Designing an antibody Fv against a Bacillales thioesterase domain-containing protein

Target sequence: MEPKNAVSPQFQHLMERARNTFWEYLGCEIVEAAADKVVVRLVAQQHHLNLIGIVHGGVTSSMLDNAMGVVLMLARPDDKIVTTNLNVQFVAPMQPGELYVTAEIVHQSRKMLTAIGRVTDAEGRLGTFGTGTFRVI

Starting Fv, numbered sequentially along each chain: VH: EVKLVESEGGLVQPGSSMKFSCTASGFDLEEFIMAWVRQVPGKGLEWVANIQEFMNEIDYLDSLKSRFIISRDNAKNILYLQMSSLKSEDTATYYCARIRVRSALAYWGQGTTLTVSS VL: DIVMTQSQKFMSTSVGDRVSVTCKASQNRGSFVAWYQQKPGQSPKALIYSSTNRFSGVPDRFTGSGSGTDFTLTINNVQSEDLAYFCQQDYNSGWTFGGGTKLEIK

Here is the predicted structure of the unmutated complex.
Amino acid sequence: MEPKNAVSPQFQHLMERARNTFWEYLGCEIVEAAADKVVVRLVAQQHHLNLIGIVHGGVTSSMLDNAMGVVLMLARPDDKIVTTNLNVQFVAPMQPGELYVTAEIVHQSRKMLTAIGRVTDAEGRLGTFGTGTFRVI
Amino acid sequence: EVKLVESEGGLVQPGSSMKFSCTASGFDLEEFIMAWVRQVPGKGLEWVANIQEFMNEIDYLDSLKSRFIISRDNAKNILYLQMSSLKSEDTATYYCARIRVRSALAYWGQGTTLTVSS
Amino acid sequence: DIVMTQSQKFMSTSVGDRVSVTCKASQNRGSFVAWYQQKPGQSPKALIYSSTNRFSGVPDRFTGSGSGTDFTLTINNVQSEDLAYFCQQDYNSGWTFGGGTKLEIK
């Protein structure tokens, strides 16, 4: 296996903080990260499904919040940031399998931050998207 | 099978308007980010505009945003590029393209050529 | 805006050679870089996404590498139809391409 490029100490510290949290129990994995954008993967299994057999809206909402939080924490490593609002649109049913959330920073000020996110399948089909506002505490 | 087919190009005078369409088959346009990309003769590729899934969130190349409009008709599965106040600099081959996997443009139409000359 | 720079606009090579096409991003892109091939008279064809992953049907003679700001497309066993290669990043404010690298096949 080819060695991967080194990741920042902030990224490694963030990944260690995610152990034994909701992030880990949900099954989230950061697969790509840049200055203002991250991709998080989740393999949706039976326990992620709702009563009609599609991916639970709470799962994709949690993927959005998780990914938006991470991209902002990587951009603001010295700040403590909390979610103040999450707006989610469920536009198509999502099936079990690989899901990807891409989160991007939209705007930031000293105390207020805004991000967007998209949850897609492996083919890039959109099922859920949203916006989030966050505050430095 | 995913296919994208652009409408016929043309020769127009400066100051004219032109509208390209891109007919999609094998997928629903509204579920994917769609883009227009152009290639000026002898030069590289230039992103023109993109439209997000389901919402009309749209981004343009800054120099074009006052003259170019991307849109789509979800019922007909057609993507559009409306171009106005055309200049000789807009002479290019225009491609309709679709994202696959993390924003890479994996599906491209054949391209359609716009020539703007007096 | 993010600028993608391909400093070598032309490269001389021969059929069978190994060449490396480079691309530099003006800021950290992580792995959010794609590579495209364009042959004469054809539309671009996507080769690589996320810096290192080949699209299905792309021969393994094409290899992507790099992360952060420096990215490389390595082409083994150059063939006579290999002409032009573009890098591309996607970003919140738009998608930008490198200026391209043309191979001059001898």
């Amino acid at each position: 296996m080819e060695p991967k490029n080194a990741v920042s100490p902030q990224f490694q510290h963030l990944m260690e903080r995610a152990r034994n949290t909701f992030w880990e129990y949900l099954g989230c994995e950061i697969v790509e990260a840049a200055a203002d954008k991250v991709v998080v993967r989740l393999v949706a299994q039976q326990h992620h499904l709702n009563l009609i057999g599609i991916v639970h809206g709470g799962v994709t909402s949690s993927m959005l919040d998780n990914a938006m939080g991470v991209v902002l924490m990587l951009a603001r490593p010295d700040d403590k940031i909390v979610t103040t609002n999450l707006n989610v649109q469920f536009v198509a049913p999502m099936q079990p399998g690989e899901l990807y959330v891409t989160a991007e920073i939209v705007h930031q000020s000293r105390k207020m931050l805004t991000a967007i996110g998209r949850v897609t399948d492996a083919e890039g089909r959109l099922g859920t998207f949203g916006t989030g506002t966050f505050r430095v505490i | 099978e995913v296919k994208l087919v652009e409408s016929e190009g043309g020769l127009v005078q400066p100051g004219s308007s032109m509208k390209f369409s891109c007919t999609a088959s094998g997928f629903d346009l509204e579920e994917f980010i769609m883009a227009w990309v152009r290639q000026v003769p002898g030069k590289g590729l230039e992103w023109v505009a993109n439209i997000q899934e389901f919402m009309n969130e749209i981004d343009y190349l800054d120099s074009l945003k006052s003259r170019f409009i991307i849109s789509r008709d979800n019922a007909k599965n057609i993507l559009y590029l409306q171009m106005s106040s055309l200049k000789s600099e807009d002479t290019a081959t225009y491609y309709c393209a679709r994202i696959r996997v993390r924003s890479a443009l994996a599906y491209w139409g054949q391209g359609t050529t716009l020539t703007v000359s007096s | 805006d993010i600028v993608m720079t391909q400093s070598q606009k032309f490269m001389s090579t021969s059929v069978g050679d190994r060449v490396s096409v480079t691309c530099k991003a003006s800021q950290n892109r992580g792995s959010f870089v794609a590579w495209y091939q364009q042959k004469p008279g054809q539309s671009p064809k996507a080769l690589i996404y996320s810096s290192t992953n080949r699209f299905s049907g792309v021969p393994d003679r094409f290899t992507g590498s790099g992360s952060g700001t420096d990215f490389t497309l390595t082409i083994n066993n150059v063939q006579s139809e290999d002409l032009a290669y573009f890098c591309q990043q996607d970003y919140n404010s738009g998608w930008t391409f490198g200026g391209g690298t043309k191979l001059e096949i001898k």

All structures and outcomes here are computed predictions, and none comes from a laboratory measurement.

Q: Round 1 makes heavy-chain E31L in CDR-H1. How does it compare with the starting design?

A: It ranks higher and becomes the baseline. Leucine gives up the salt bridge to target R125 but still lies against that residue, keeps the backbone hydrogen bond to target L126 and reaches target A92. Heavy-chain R98 also gains a salt bridge to target E123. Nonpolar contact seems to suit this spot better than charge.

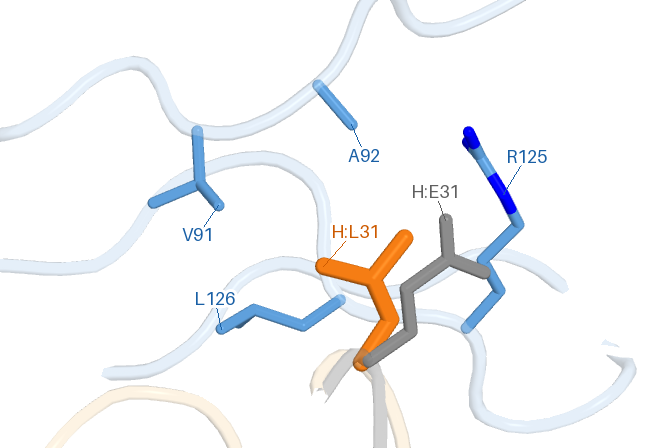
Heavy-chain E31L near target A92, R125 and L126, with the old side chain gray, the new one orange and target residues blue. The close-ups each come from a single predicted structure, whose polar contacts are dashed; the text goes by what most predictions agree on, which may be fewer bonds.

Q: What happens in round 2, with heavy-chain L31Q at the same position?

A: Predicted binding is reduced. Glutamine keeps the contacts with target R125 and L126 but loses A92, and light-chain Y91 loses a hydrogen bond to target D36. A polar amide is apparently a poor substitute for leucine here.

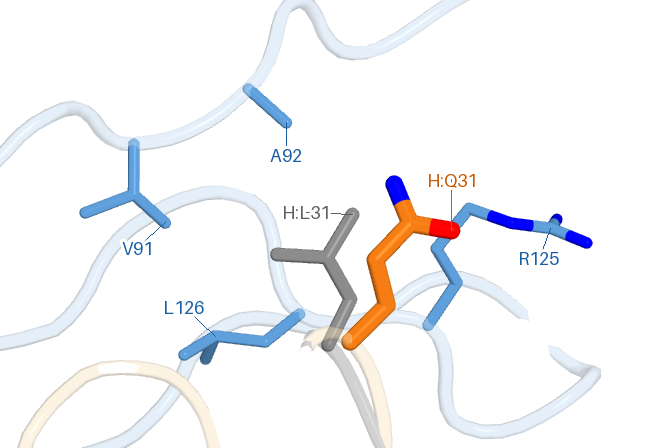
Heavy-chain L31Q near target A92, R125 and L126.

Q: Round 3 combines heavy-chain F32Y/V101A (CDR-H1 and H3) with light-chain Y91K (CDR-L3). What is the result?

A: The calculation favors the set, and it is carried forward. Tyrosine covers target G124 and R125 as phenylalanine did. The smaller alanine settles against target A122, which valine only grazed, and heavy-chain R98 gains a hydrogen bond to the target E123 backbone. Lysine gives up tyrosine's contacts along target A34 to D36, merely brushing D36. No single mutation can be credited.

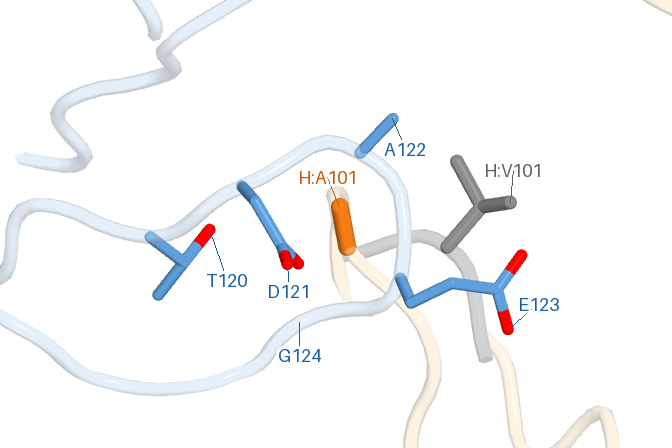
Heavy-chain V101A near target D121, A122 and E123.

Q: How does round 4 fare, with heavy-chain L31I/Y32S (CDR-H1) and light-chain R29L/D90Y (CDR-L1 and L3)?

A: It ranks far lower, and the model cannot place the antibody reliably. The mutations alter both residues lying against target R125 and remove the charges that pair with target D36 and K37. Any of these changes could contribute.

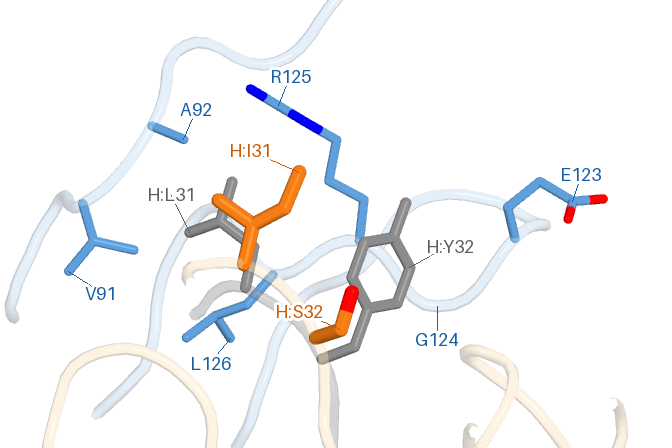
Heavy-chain L31I/Y32S overlaid on the baseline pose, near target G124, R125 and L126.

Q: Round 5 makes heavy-chain I33Q/E53Q (CDR-H1 and H2) and light-chain N92D (CDR-L3). Where does it rank?

A: It falls far below the baseline, with no dependable binding mode. In the baseline, heavy-chain I33 rests against target R118 and heavy-chain E53 forms a salt bridge with it. Light-chain N92 hydrogen-bonds to target E104, which aspartate might repel. This round cannot separate the effects.

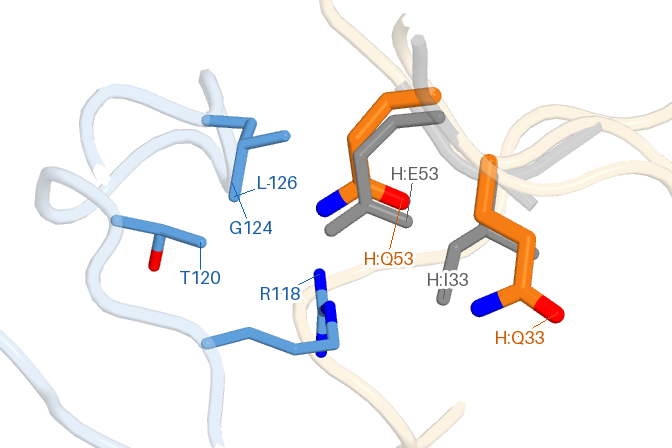
Heavy-chain I33Q/E53Q overlaid on the baseline pose, near target R118 and L126.

Q: What does light-chain D90W, in CDR-L3, do in round 6?

A: It is inferior by the score. Tryptophan touches target K37 but cannot replace aspartate's salt bridge, and light-chain R29 now sits near that lysine, positive beside positive. Heavy-chain R102 also loses its packing against target E32. The acid probably helps balance the local charge.

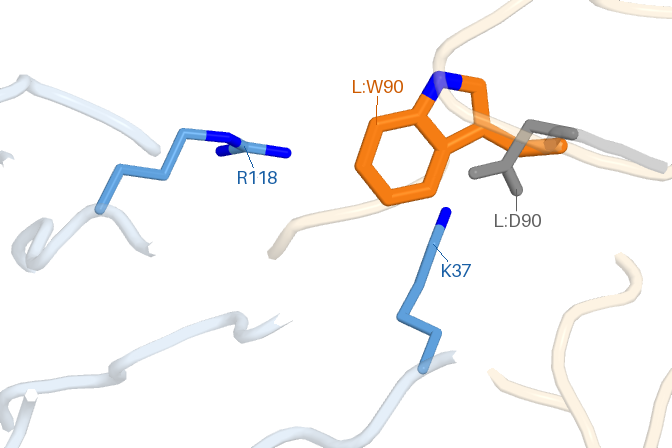
Light-chain D90W near target K37 and R118.

Q: Round 7 joins heavy-chain E53Q/I99V/R102L (CDR-H2 and H3) with light-chain N92D. What follows?

A: Predicted binding is improved, and this becomes the baseline. The pose shifts. Heavy-chain Q53 hydrogen-bonds to target R118 and the G124 backbone, while heavy-chain E57 takes over the R118 salt bridge. Leucine drops arginine's salt bridge to target E32 but stays on target V39 and Y100, a natural surface for a nonpolar side chain. Heavy-chain A101 also reaches target Y100, while V99 remains peripheral.

There are apparent costs. Light-chain D92 lies near the like-charged target D36, and heavy-chain L31 leaves target A92. Heavy-chain R100 trades its salt bridge to target E123 for a hydrogen bond to the A122 backbone. The gain belongs to the whole set. Since heavy-chain E53Q and light-chain N92D are tolerated here, heavy-chain I33Q becomes the main suspect in round 5.

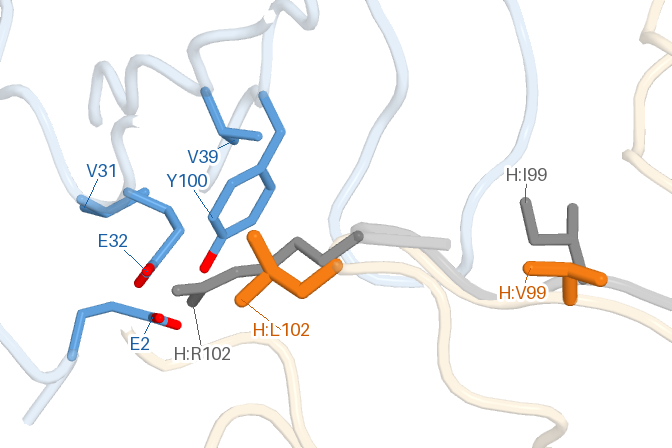
Heavy-chain I99V/R102L near target E32, V39 and Y100.

Q: Round 8 introduces heavy-chain L31E/N56D/A101V, one in each CDR, and light-chain S31N in CDR-L1. How does it do?

A: The calculation strongly disfavors it. Glutamate restores the salt bridge to target R125, valine keeps alanine's partners, and heavy-chain position 56 still makes no lasting contact. Asparagine swaps serine's hydrogen bond to target E32 for bonds to the V31 and A33 backbone. The pose shifts, and heavy-chain E57 loses its salt bridge to target R118. With new contacts also forming, the size of the drop is not well explained.

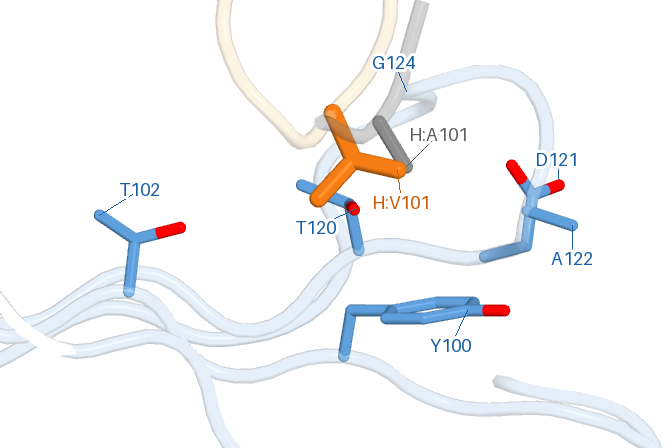
Heavy-chain A101V near target Y100, T120 and A122.

Q: What comes of round 9, with heavy-chain L31G/R100Y/Y107L (CDR-H1 and H3) and light-chain Y49L in the framework?

A: Predicted binding is greatly reduced, and the placement is uncertain. Glycine removes the side chain lying on target R125, and tyrosine replaces the arginine bonded to the target A122 backbone. These seem likelier causes than the two replaced tyrosines, which make little or no target contact.

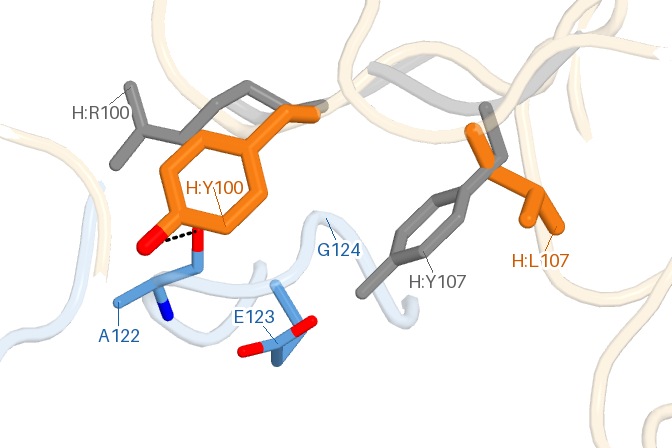
Heavy-chain R100Y/Y107L near target A122, E123 and G124.

Q: Round 10 pairs heavy-chain Y32E (CDR-H1) with light-chain G30Q/F32H/S50G (CDR-L1 and L2). What is the outcome?

A: It ranks much lower and yields no trustworthy complex. Heavy-chain Y32 covers target G124 and R125, and light-chain F32 lies against target E32 and K37. Making both more polar may weaken that packing. The other two positions have no stable target contact in the baseline.

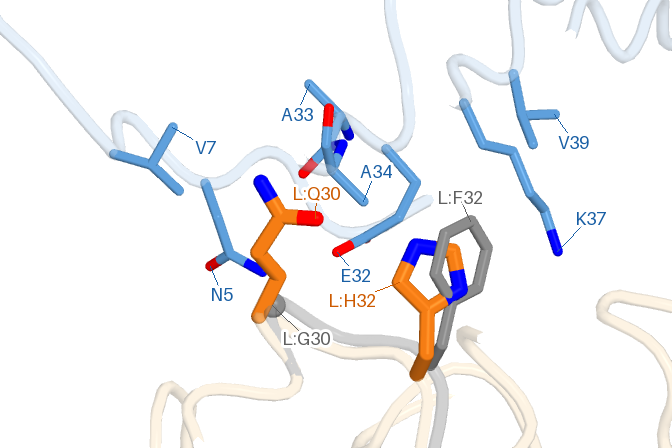
Light-chain G30Q/F32H overlaid on the baseline pose, near target E32, A34 and K37.

Q: How do heavy-chain Q52W/V99Y/Y107H (CDR-H2 and H3) and light-chain D90Q perform in round 11?

A: They are far inferior by the score, and the model finds no convincing arrangement. Heavy-chain Q52 sits against target R118, and V99 skims target E123 and G124, so large rings could crowd either site. The other two positions only brush target E123 and K37, respectively. The cause remains unresolved.

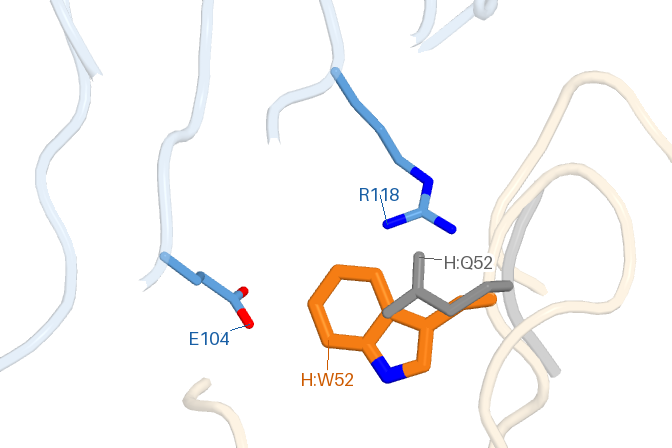
Heavy-chain Q52W overlaid on the baseline pose, near target E104 and R118.

Q: Round 12 makes light-chain S31N alone. What is its effect?

A: It ranks lower. Serine's hydrogen bond to target E32 gives way to one with the target V31 backbone. Light-chain D92 gains a salt bridge to target K37, yet the design still drops, suggesting that the short hydroxyl fits this strand better.

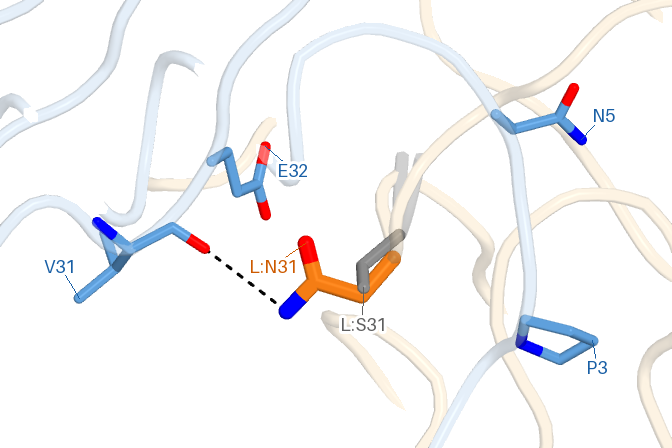
Light-chain S31N near target V31 and E32.

Q: What happens when round 13 makes heavy-chain Y32F in CDR-H1?

A: Predicted binding is essentially unchanged, and the baseline keeps tyrosine. Both rings lie against target G124 and R125, so the hydroxyl appears dispensable. This hints that the gain in round 3 came from the other mutations.

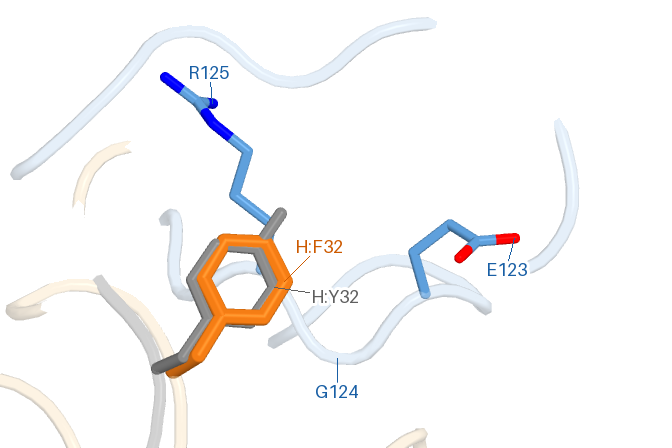
Heavy-chain Y32F near target G124 and R125.

Q: Round 14 applies heavy-chain L31Q to the current baseline. How does it compare?

A: The calculation disfavors it, as in round 2. Glutamine keeps leucine's contacts and even adds a hydrogen bond to target R125. Leucine no longer reaches target A92, so that contact cannot explain the preference. Its nonpolar surface may simply suit the hydrocarbon stem of R125.

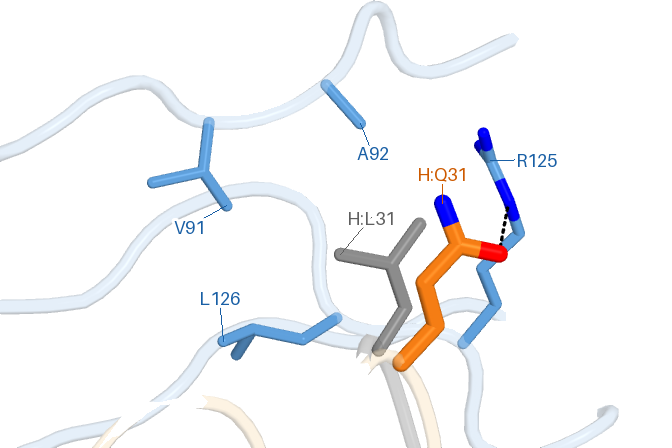
Heavy-chain L31Q near target R125 and L126.

Q: Round 15 makes heavy-chain Q52D/F54D/M55G in CDR-H2, plus light-chain D92S. What results?

A: Predicted binding falls sharply, with no reliable placement. In the baseline, heavy-chain F54 covers target V91 and L126, and M55 meets target F129. Aspartate and glycine would strip away this hydrophobic contact. That plausibly outweighs any benefit from an acid near target R118 or from removing the charge near target D36.

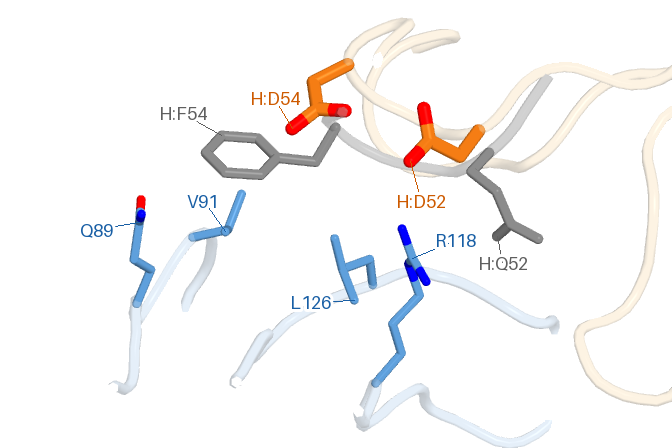
Heavy-chain Q52D/F54D overlaid on the baseline pose, near target V91, R118 and L126.

Q: What does heavy-chain L102V, in CDR-H3, do in round 16?

A: It is inferior by the score. Valine still touches target V39 and Y100 and adds E32, while light-chain D92 comes near the like-charged target E104. The longer leucine may fill the site better, although the contacts do not settle this.

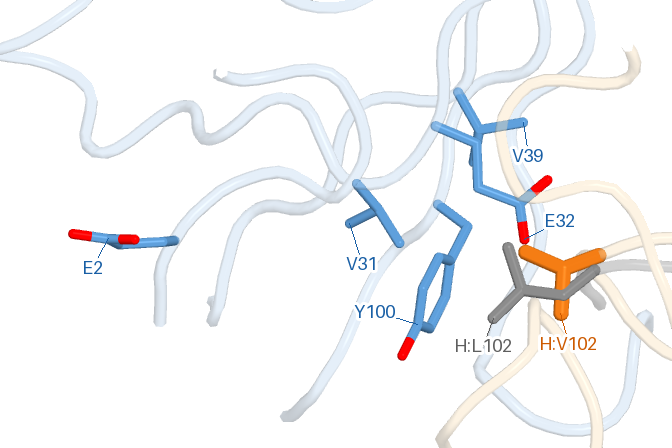
Heavy-chain L102V near target E32, V39 and Y100.

The best design is the round 7 baseline, carrying heavy-chain E31L/F32Y/E53Q/I99V/V101A/R102L and light-chain Y91K/N92D. It ranks far higher than the start, and its predicted interface is moderately confident.

Final sequence: VH: EVKLVESEGGLVQPGSSMKFSCTASGFDLELYIMAWVRQVPGKGLEWVANIQQFMNEIDYLDSLKSRFIISRDNAKNILYLQMSSLKSEDTATYYCARVRALSALAYWGQGTTLTVSS VL: DIVMTQSQKFMSTSVGDRVSVTCKASQNRGSFVAWYQQKPGQSPKALIYSSTNRFSGVPDRFTGSGSGTDFTLTINNVQSEDLAYFCQQDKDSGWTFGGGTKLEIK

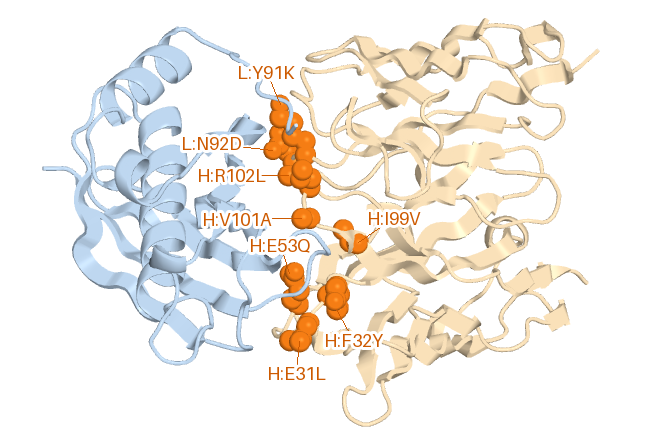
The final complex, with the target pale blue, the binder pale orange and side chains that differ from the start as orange spheres.

The predictions favor a heavy chain that grips the target's A122 to L126 loop and the neighboring strands. At heavy-chain position 31 they prefer leucine against target R125, and at 32 either tyrosine or phenylalanine. The best design meets target R118 with polar heavy-chain Q53 and acidic E57, and target E123 with heavy-chain R98. It covers target V91, L126 and F129 with hydrophobic heavy-chain F54 and M55. Against target Y100, it places a small alanine at heavy-chain 101 and a leucine at 102 that also reaches target V39. On the light chain, it keeps serine at 31 for target E32, an aromatic ring at 32 and aspartate at 90 near target K37.

Taken singly, the calculation disfavors glutamate or glutamine at heavy-chain 31, valine at heavy-chain 102, asparagine at light-chain 31 and tryptophan at light-chain 90. It also disfavors combinations that strip nonpolar or aromatic contacts from several sites at once, though individual blame there is uncertain. An extra hydrogen bond or salt bridge does not by itself ensure better predicted binding.